# Nanobody substitutions against a DUF2268 protein

The target is a DUF2268 domain-containing protein from Bacillaceae.

Target sequence: MKVSIAHEYHHSVWTEEYFDPEEPVTVLDNLIFEGKAVMFEKLVYPDYSYIPINRSHILTFWEMIEDDLYKADLERSLEIITGAGNLPYLYGYSEGYKMVESYLNKHPNLTPEEWLGISEDVIFEEGDYLSNY

Starting nanobody, numbered sequentially along the chain: EVQLVESGGGLVQAGGSLRLSCAASGFTPPYPRRYWYRQAPGKEREWVAAIRSKGYTFYADSVKGRFTISRDNSKNTVYLQMNSLKPEDTAVYYCNVKDGPPGVIWQSYWGQGTQVTVSS

Predicted starting complex, target first:
Amino acid sequence: MKVSIAHEYHHSVWTEEYFDPEEPVTVLDNLIFEGKAVMFEKLVYPDYSYIPINRSHILTFWEMIEDDLYKADLERSLEIITGAGNLPYLYGYSEGYKMVESYLNKHPNLTPEEWLGISEDVIFEEGDYLSNY
Amino acid sequence: EVQLVESGGGLVQAGGSLRLSCAASGFTPPYPRRYWYRQAPGKEREWVAAIRSKGYTFYADSVKGRFTISRDNSKNTVYLQMNSLKPEDTAVYYCNVKDGPPGVIWQSYWGQGTQVTVSS
């Protein structure tokens, strides 16, 4: 309950601060948006977070979504996030979280206020997440 | 010090073309997101185009098919090729960067703008 509120609070803060309705939102943007929310949730409520993080990096699932990352496609984003079709349950939440984690491991002194505002491109590329695949 | 300097504006007849440039200095990469905005007199500034990581580009509906954003990383310069110009494209055009280095408070950096005037 408090964990879900923290997750949704992040969504509200992010939307007010960074959303531009004219700018396209890609699949990667949506994955990292949710990954930031899950990271924030786990930092605020470490004992109560219910989003499972799969620590495996399975190439066959990654190949199902890799070519979609830079498409502006909300429906595809939701499919990937929730794990529709042949994707694992909550696949995109887990991948998005690991993208953010990969970046933060390289920048351990950043506060939530700082990393919530870092762009998806920077998080993905400077975090070197693709090296896992 | 981060500086963005737009150039290439001017007066052009409807149907004509202009190429805008945005030279950046004082940048320490990575700033993968680069933008063009424009502001007509009495109107709010509006987004025109973006170039993102890996060279992906995005455009406002009003300019799609007519404008092309590109960049030359060796010159730290972003371009806006504007074709089939219309009087409605008359505005001051601004380039923009919206990222910061890791661990720095985010800022939006703007150039001073370049005037584009399209006569009928």
């Amino acid at each position: 309950m408090k964990v879900s509120i923290a997750h949704e609070y992040h969504h509200s803060v992010w939307t007010e601060e960074y959303f531009d309705p004219e700018e396209p939102v890609t699949v990667l943007d949506n994955l990292i948006f949710e990954g930031k929310a899950v990271m924030f949730e786990k930092l605020v409520y470490p004992d109560y977070s219910y989003i499972p993080i799969n620590r495996s990096h399975i190439l066959t699932f990654w190949e199902m979504i890799e070519d979609d990352l830079y498409k502006a496609d909300l429906e595809r984003s939701l499919e990937i996030i929730t794990g529709a079709g042949n994707l694992p349950y909550l696949y995109g939440y887990s991948e998005g979280y690991k993208m953010v984690e990969s970046y933060l491991n390289k920048h351990p002194n950043l506060t939530p206020e700082e990393w919530l505002g870092i762009s998806e491109d920077v998080i993905f590329e400077e975090g070197d997440y693709l090296s896992n695949y | 010090e981060v500086q963005l300097v737009e150039s290439g504006g001017g007066l052009v007849q409807a149907g004509g073309s202009l190429r805008l440039s945005c030279a950046a200095s004082g940048f320490t990469p990575p700033y993968p997101r680069r933008y063009w905005y424009r502001q007509a007199p009495g109107k709010e500034r509006e987004w025109v185009a973006a170039i993102r990581s890996k060279g992906y580009t995005f455009y406002a509906d009003s300019v799609k098919g007519r404008f092309t954003i590109s960049r030359d990383n060796s010159k730290n310069t972003v371009y806006l090729q504007m074709n089939s110009l219309k009087p409605e494209d008359t505005a001051v055009y601004y380039c923009n960067v919206k990222d910061g280095p890791p661990g720095v408070i985010w800022q939006s950096y703007w150039g001073q703008g370049t005037q584009v005037t399209v006569s009928s």

All structures and effects on binding described here come from calculation, not from experiment.

Design 1. Y35F/D99Q is predicted to be deleterious relative to the starting nanobody. Binder Y35 in CDR1 hydrogen-bonds to target E23, and binder D99 in CDR3 to target S119. Phenylalanine lacks the hydroxyl, while glutamine is longer than aspartate and uncharged. The variant has no reliable placement, and either substitution could be responsible.

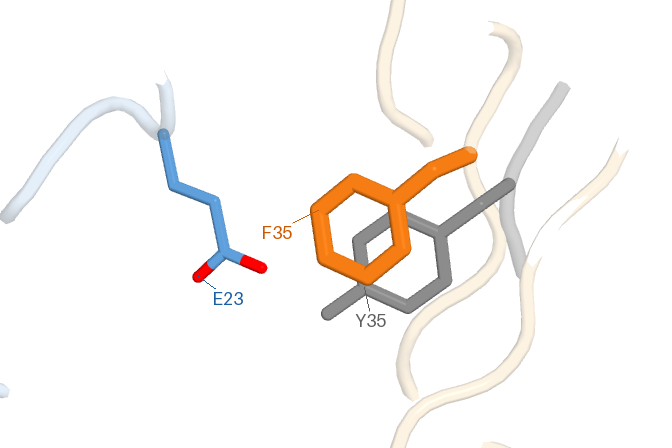
Y35F near target E23, with the old side chain gray, the new one orange and target residues blue. Here and below, any dashes link polar atoms that lie close in one sampled model; a bond that most other predictions lack is treated as absent in the text.

Design 2. With R33P, predicted affinity is lower. The CDR1 arginine forms salt bridges with target E23, D29, E120 and D121. Proline removes that charge and constrains the backbone, and either effect may explain why the model cannot settle on a complex.

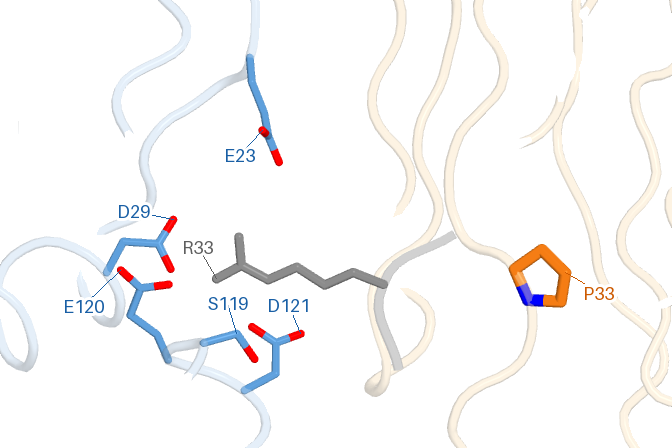
R33P overlaid on the earlier pose, with target E23, D29, E120 and D121.

Design 3. P32L/S53L/W106E is disfavored by the calculation. Binder P32 rests against target D121 and V122, binder S53 hydrogen-bonds to target D121 and E125, and binder W106 lies on target G117. Leucine cannot replace the serine's side-chain hydrogen bonds, but the new geometry is uncertain and the three effects cannot be separated.

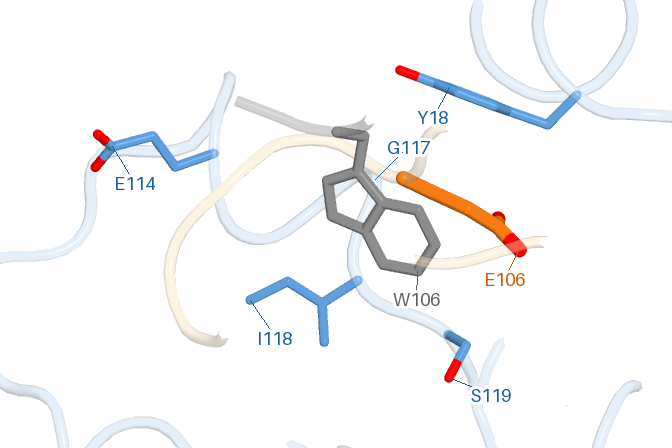
W106E with target Y18, E114, G117, I118 and S119.

Design 4. F58L makes the nanobody less likely to bind, by the model. The CDR2 phenylalanine sits against target P24 and T26. Leucine is also hydrophobic yet yields no dependable pose, suggesting that this patch suits a flat ring.

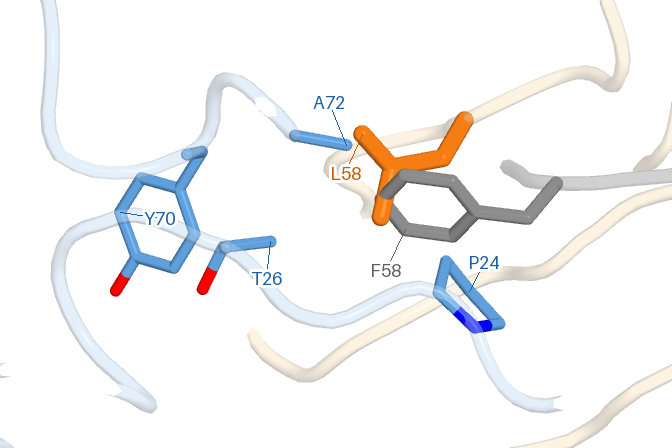
F58L beside target P24, T26, Y70 and A72.

Design 5. For R52K, the predicted effect is negative. Binder R52 in CDR2 pairs with target D29 and D121. Lysine keeps the charge, but its contacts cannot be assigned with confidence. Charge alone appears insufficient, and arginine's reach or planar end may matter.

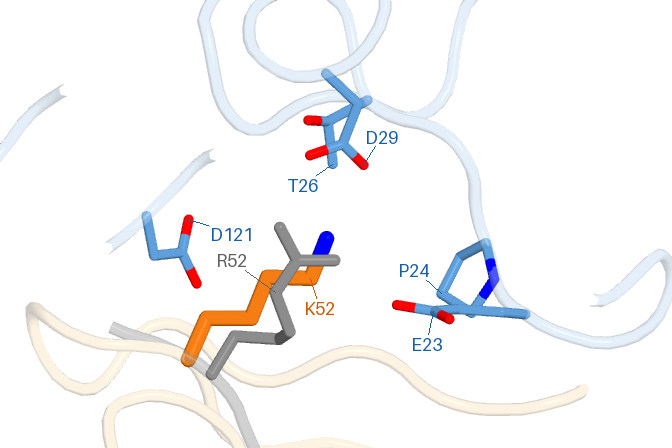
R52K among target E23, P24, T26, D29 and D121.

Design 6. F58Y is predicted to be beneficial and becomes the current lead. The ring stays against target P24 and T26, and the residue gains a hydrogen bond to the backbone of target Y70. The added hydroxyl probably supplies a polar anchor at no cost in packing.

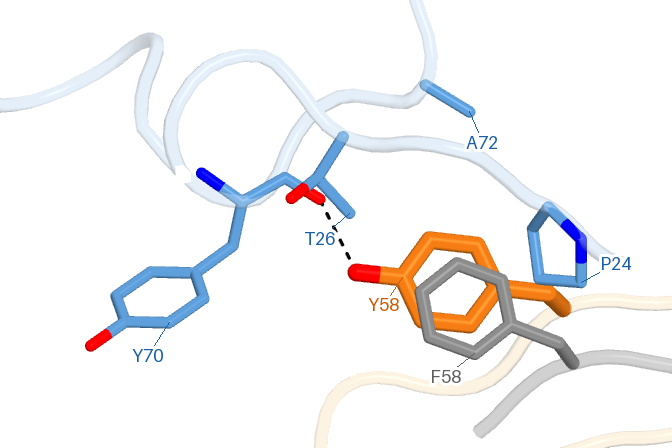
F58Y beside target P24, T26, Y70 and A72.

Design 7. R33E/Y58V has a far lower predicted affinity than the current lead. In the lead, binder R33 forms a salt bridge with target E120, which glutamate cannot make. Valine gives up both the ring against target P24 and T26 and the hydroxyl that reaches target Y70. No credible complex emerges to show which loss matters more.

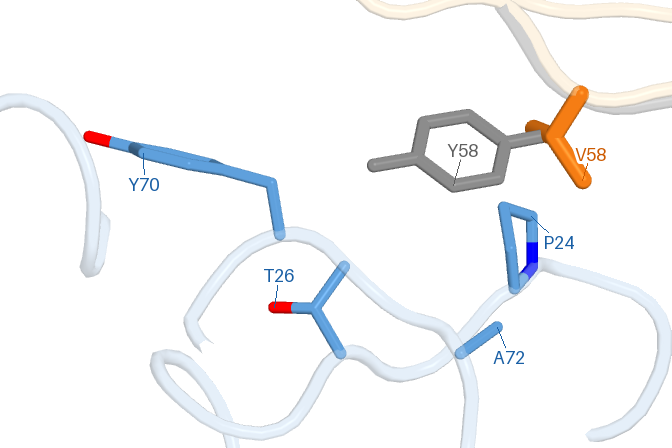
Y58V overlaid on the earlier pose, with target P24, T26, Y70 and A72.

Design 8. Y31R/Y56H/G103F is less likely to bind, by the model. Binder position 31 has no consistent contact before or after, and H56 still leans on target Y70. Binder G103 only grazes target Y103, whereas phenylalanine reaches target L110 and E114. Binder K54 also gains contact with target E125, but binder D99 loses its hydrogen bond to target S119. Added packing does not guarantee a better prediction.

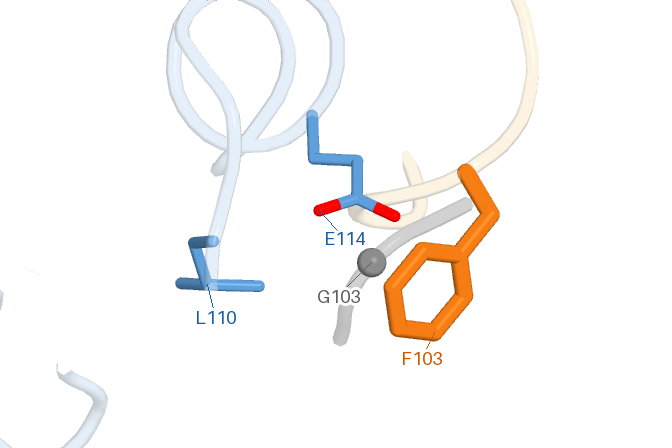
G103F near target L110 and E114, with the old binder overlaid on the new pose.

Design 9. R52T/S53K is strongly disfavored by the calculation. Binder R52 bridges target D29 and D121, and binder S53 hydrogen-bonds to the same D121. The variant cannot be placed reliably, so moving the positive charge one residue along CDR2 apparently fails to replace this arrangement.

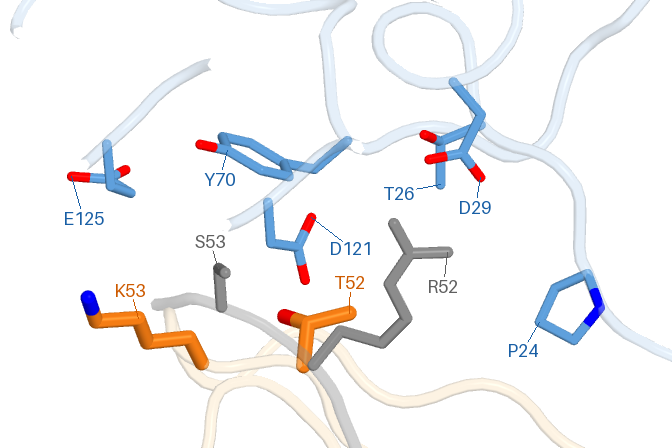
R52T/S53K overlaid on the earlier pose, with target D29, D121 and E125.

Design 10. The predicted effect of Y56M/K98H is strongly negative. Binder Y56 lies against target Y70, and binder K98 forms a salt bridge with target E23. Methionine lacks the ring, and histidine is shorter than lysine and mostly uncharged. Either could weaken the interface, whose new structure is unresolved.

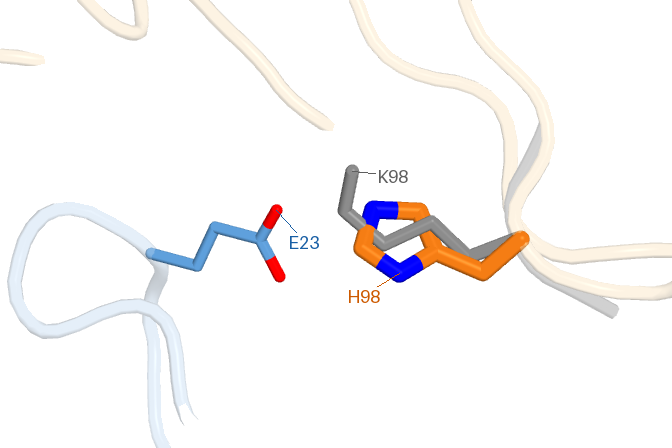
K98H overlaid on the earlier pose, with target E23.

Design 11. W106E alone is predicted to be highly deleterious. The CDR3 tryptophan contacts target Y18 and G117 and shares a backbone-to-backbone hydrogen bond with the latter. With glutamate the model finds no convincing pose, suggesting that this version of the loop depends on the large ring to seat it.

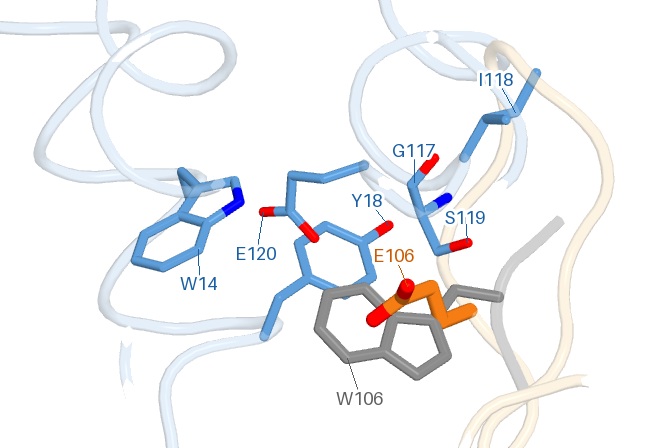
W106E overlaid on the earlier pose, with target Y18, G117, S119 and E120.

Design 12. With I105P, predicted affinity is higher, and the substitution joins F58Y in the current lead. Isoleucine touches target E114, while proline touches both E114 and G117. Neighboring binder W106 gains contact with target S119. Proline's restricted backbone may hold CDR3 in a shape that fits this surface.

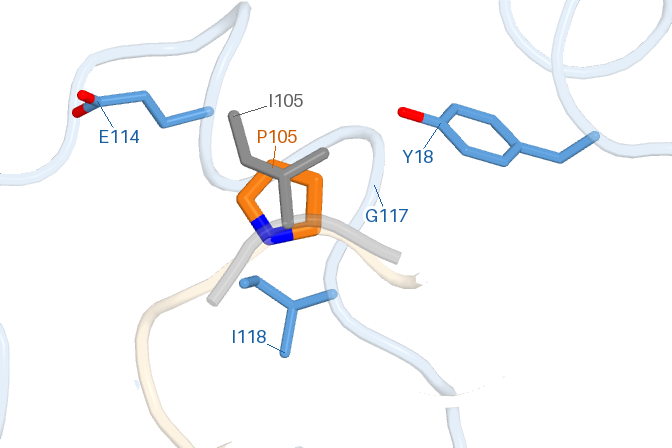
I105P with target Y18, E114, G117 and I118.

Design 13. Y58M/P102V is much less likely to bind, by the model. Methionine retains contact with target P24 and T26 but loses target A72 and the hydrogen bond to target Y70. Valine, like proline, lies against target E126. Contacts also shift elsewhere: binder Y37 and W47 let go of target E23, binder Y35 bonds to it, and binder K98 pairs with target D20. The lost tyrosine is a plausible cause, though it is not isolated here.

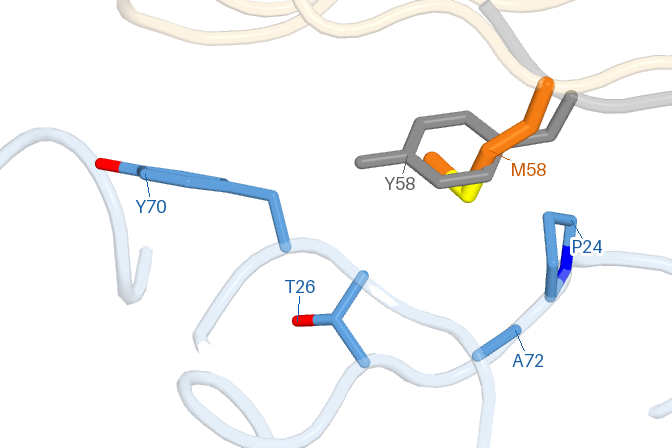
Y58M beside target P24, T26, Y70 and A72.

Design 14. R52F/K54Y/W106E is heavily disfavored by the calculation. The nanobody adopts a different pose, without the salt bridges from binder R52 to target D29 and D121. Binder F52 now meets target K42 and L43, and binder Y54 meets target M39, L104 and N105. Binder E106 pairs with target K42 and bonds to the backbone of target Y50. These contacts say little about fit at the original site.

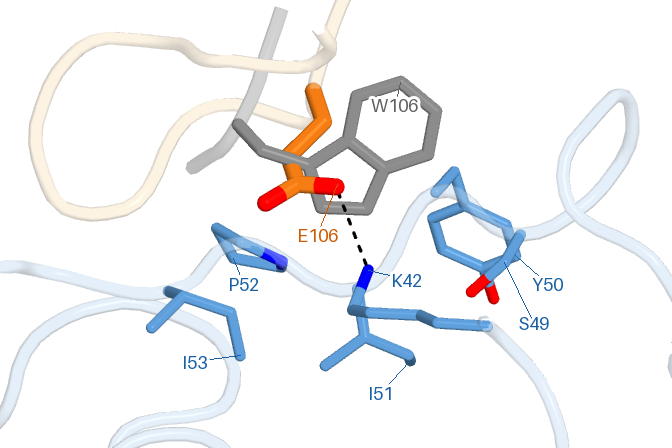
W106E near target K42 and Y50, with the old binder overlaid on the new pose.

Design 15. For P29S/W106E, the predicted effect is positive, and both are carried into the current lead. Binder E106 loses the tryptophan's packing against target Y18 and S119 but keeps the backbone hydrogen bond to target G117. Binder S29 only brushes target V122, yet nearby binder Y31 now settles against target D121, V122 and E125, while binder P32, R33 and S53 give up some contacts. Serine may let CDR1 rearrange, and P105, absent in design 11, may make the tryptophan dispensable. Neither explanation is tested separately.

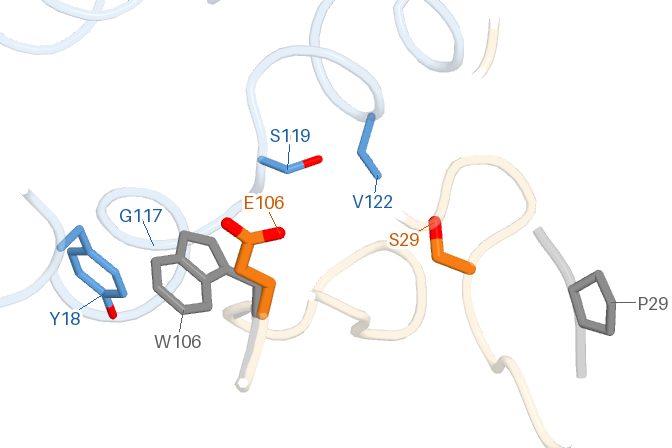
P29S/W106E with target Y18, G117, S119 and V122.

Design 16. R52F alone gives a far lower predicted affinity. Phenylalanine cannot reproduce the arginine's salt bridges to target D29 and D121, and the model offers no trustworthy placement. In this background, nothing seems to compensate for their loss.

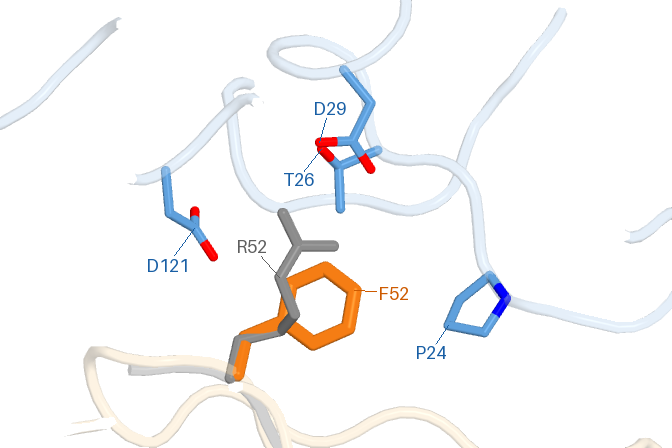
R52F overlaid on the earlier pose, with target P24, T26, D29 and D121.

Design 17. R33E/V104K is predicted to be roughly neutral, so the current lead stands. Binder position 33 trades salt bridges with target E120 and D121 for a like charge beside them, and binder E106 also approaches that E120. Binder position 104 only skims target I118 with either side chain. The contacts do not explain why the charge reversal is tolerated.

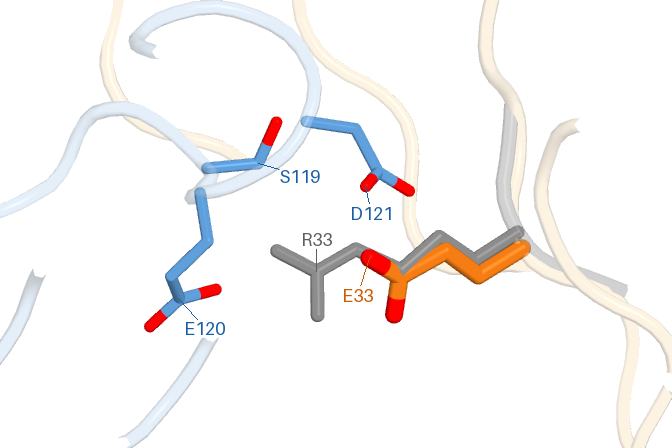
R33E near target S119, E120 and D121.

Design 18. R52F/K54H/P101I is favored by the calculation and becomes the current lead. Binder F52 now rests on target P24 and T26. Binder H54 touches and hydrogen-bonds to target E125, replacing the lysine's salt bridge there and its contact with target Y70. Binder I101 makes marginal contact with target V122. Binder R33 leaves target E120 and pairs with D29 and D121, the former partners of binder R52, which may cover the arginine's loss. Comparison with design 16 indicates that K54H, P101I or both make the phenylalanine acceptable.

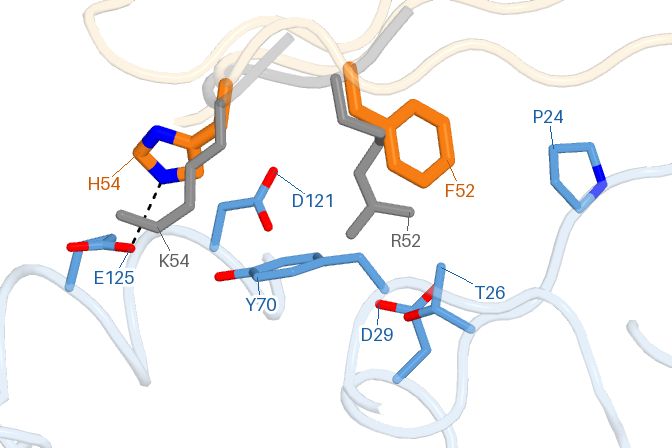
R52F/K54H with target P24, T26, D29, Y70, D121 and E125.

The best design overall is design 18, carrying P29S/R52F/K54H/F58Y/P101I/I105P/W106E. Its predicted affinity is far higher than that of the starting nanobody, and its interface is modelled with confidence.

Final sequence: EVQLVESGGGLVQAGGSLRLSCAASGFTSPYPRRYWYRQAPGKEREWVAAIFSHGYTYYADSVKGRFTISRDNSKNTVYLQMNSLKPEDTAVYYCNVKDGIPGVPEQSYWGQGTQVTVSS

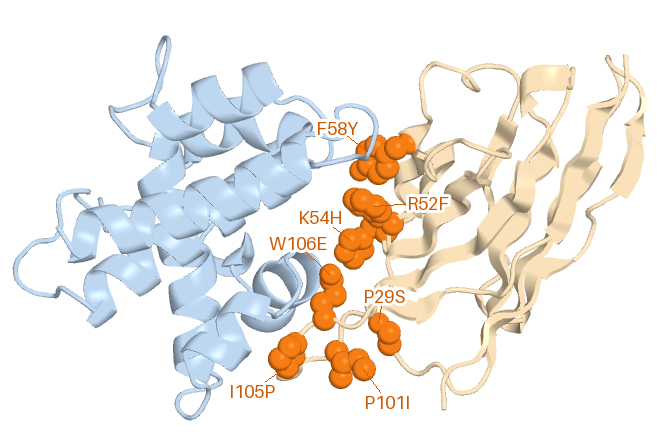
The final complex, with the target pale blue, the binder pale orange and side chains that differ from the start as orange spheres.

Against this acidic site, the predictions favor aromatic packing combined with well-placed polar groups. The clearest preference is tyrosine at binder position 58, covering target P24, T26 and A72 and bonding to the backbone of target Y70. Binder Y56 adds packing on that tyrosine, while framework residues Y37 and W47 hold the target loop from E22 to P24.

Around target D29, D121 and E125, the favored binder supplies an arginine for the aspartates (R52 in earlier leads, R33 in the final one), hydrogen bonds from S53 and H54, and a ring from Y31. In CDR3, the calculation prefers proline at 105 against target E114 and G117, next to a backbone hydrogen bond from binder position 106.

The predictions argue against non-aromatic residues at binder position 58, proline at 33 and lysine at 52. Larger residues at 53 and replacements of Y56, K98 or D99 also fare poorly, though they are tested only in combinations. R52F and W106E depend on context: each is predicted to be highly deleterious as a lone substitution, yet both belong to the best design.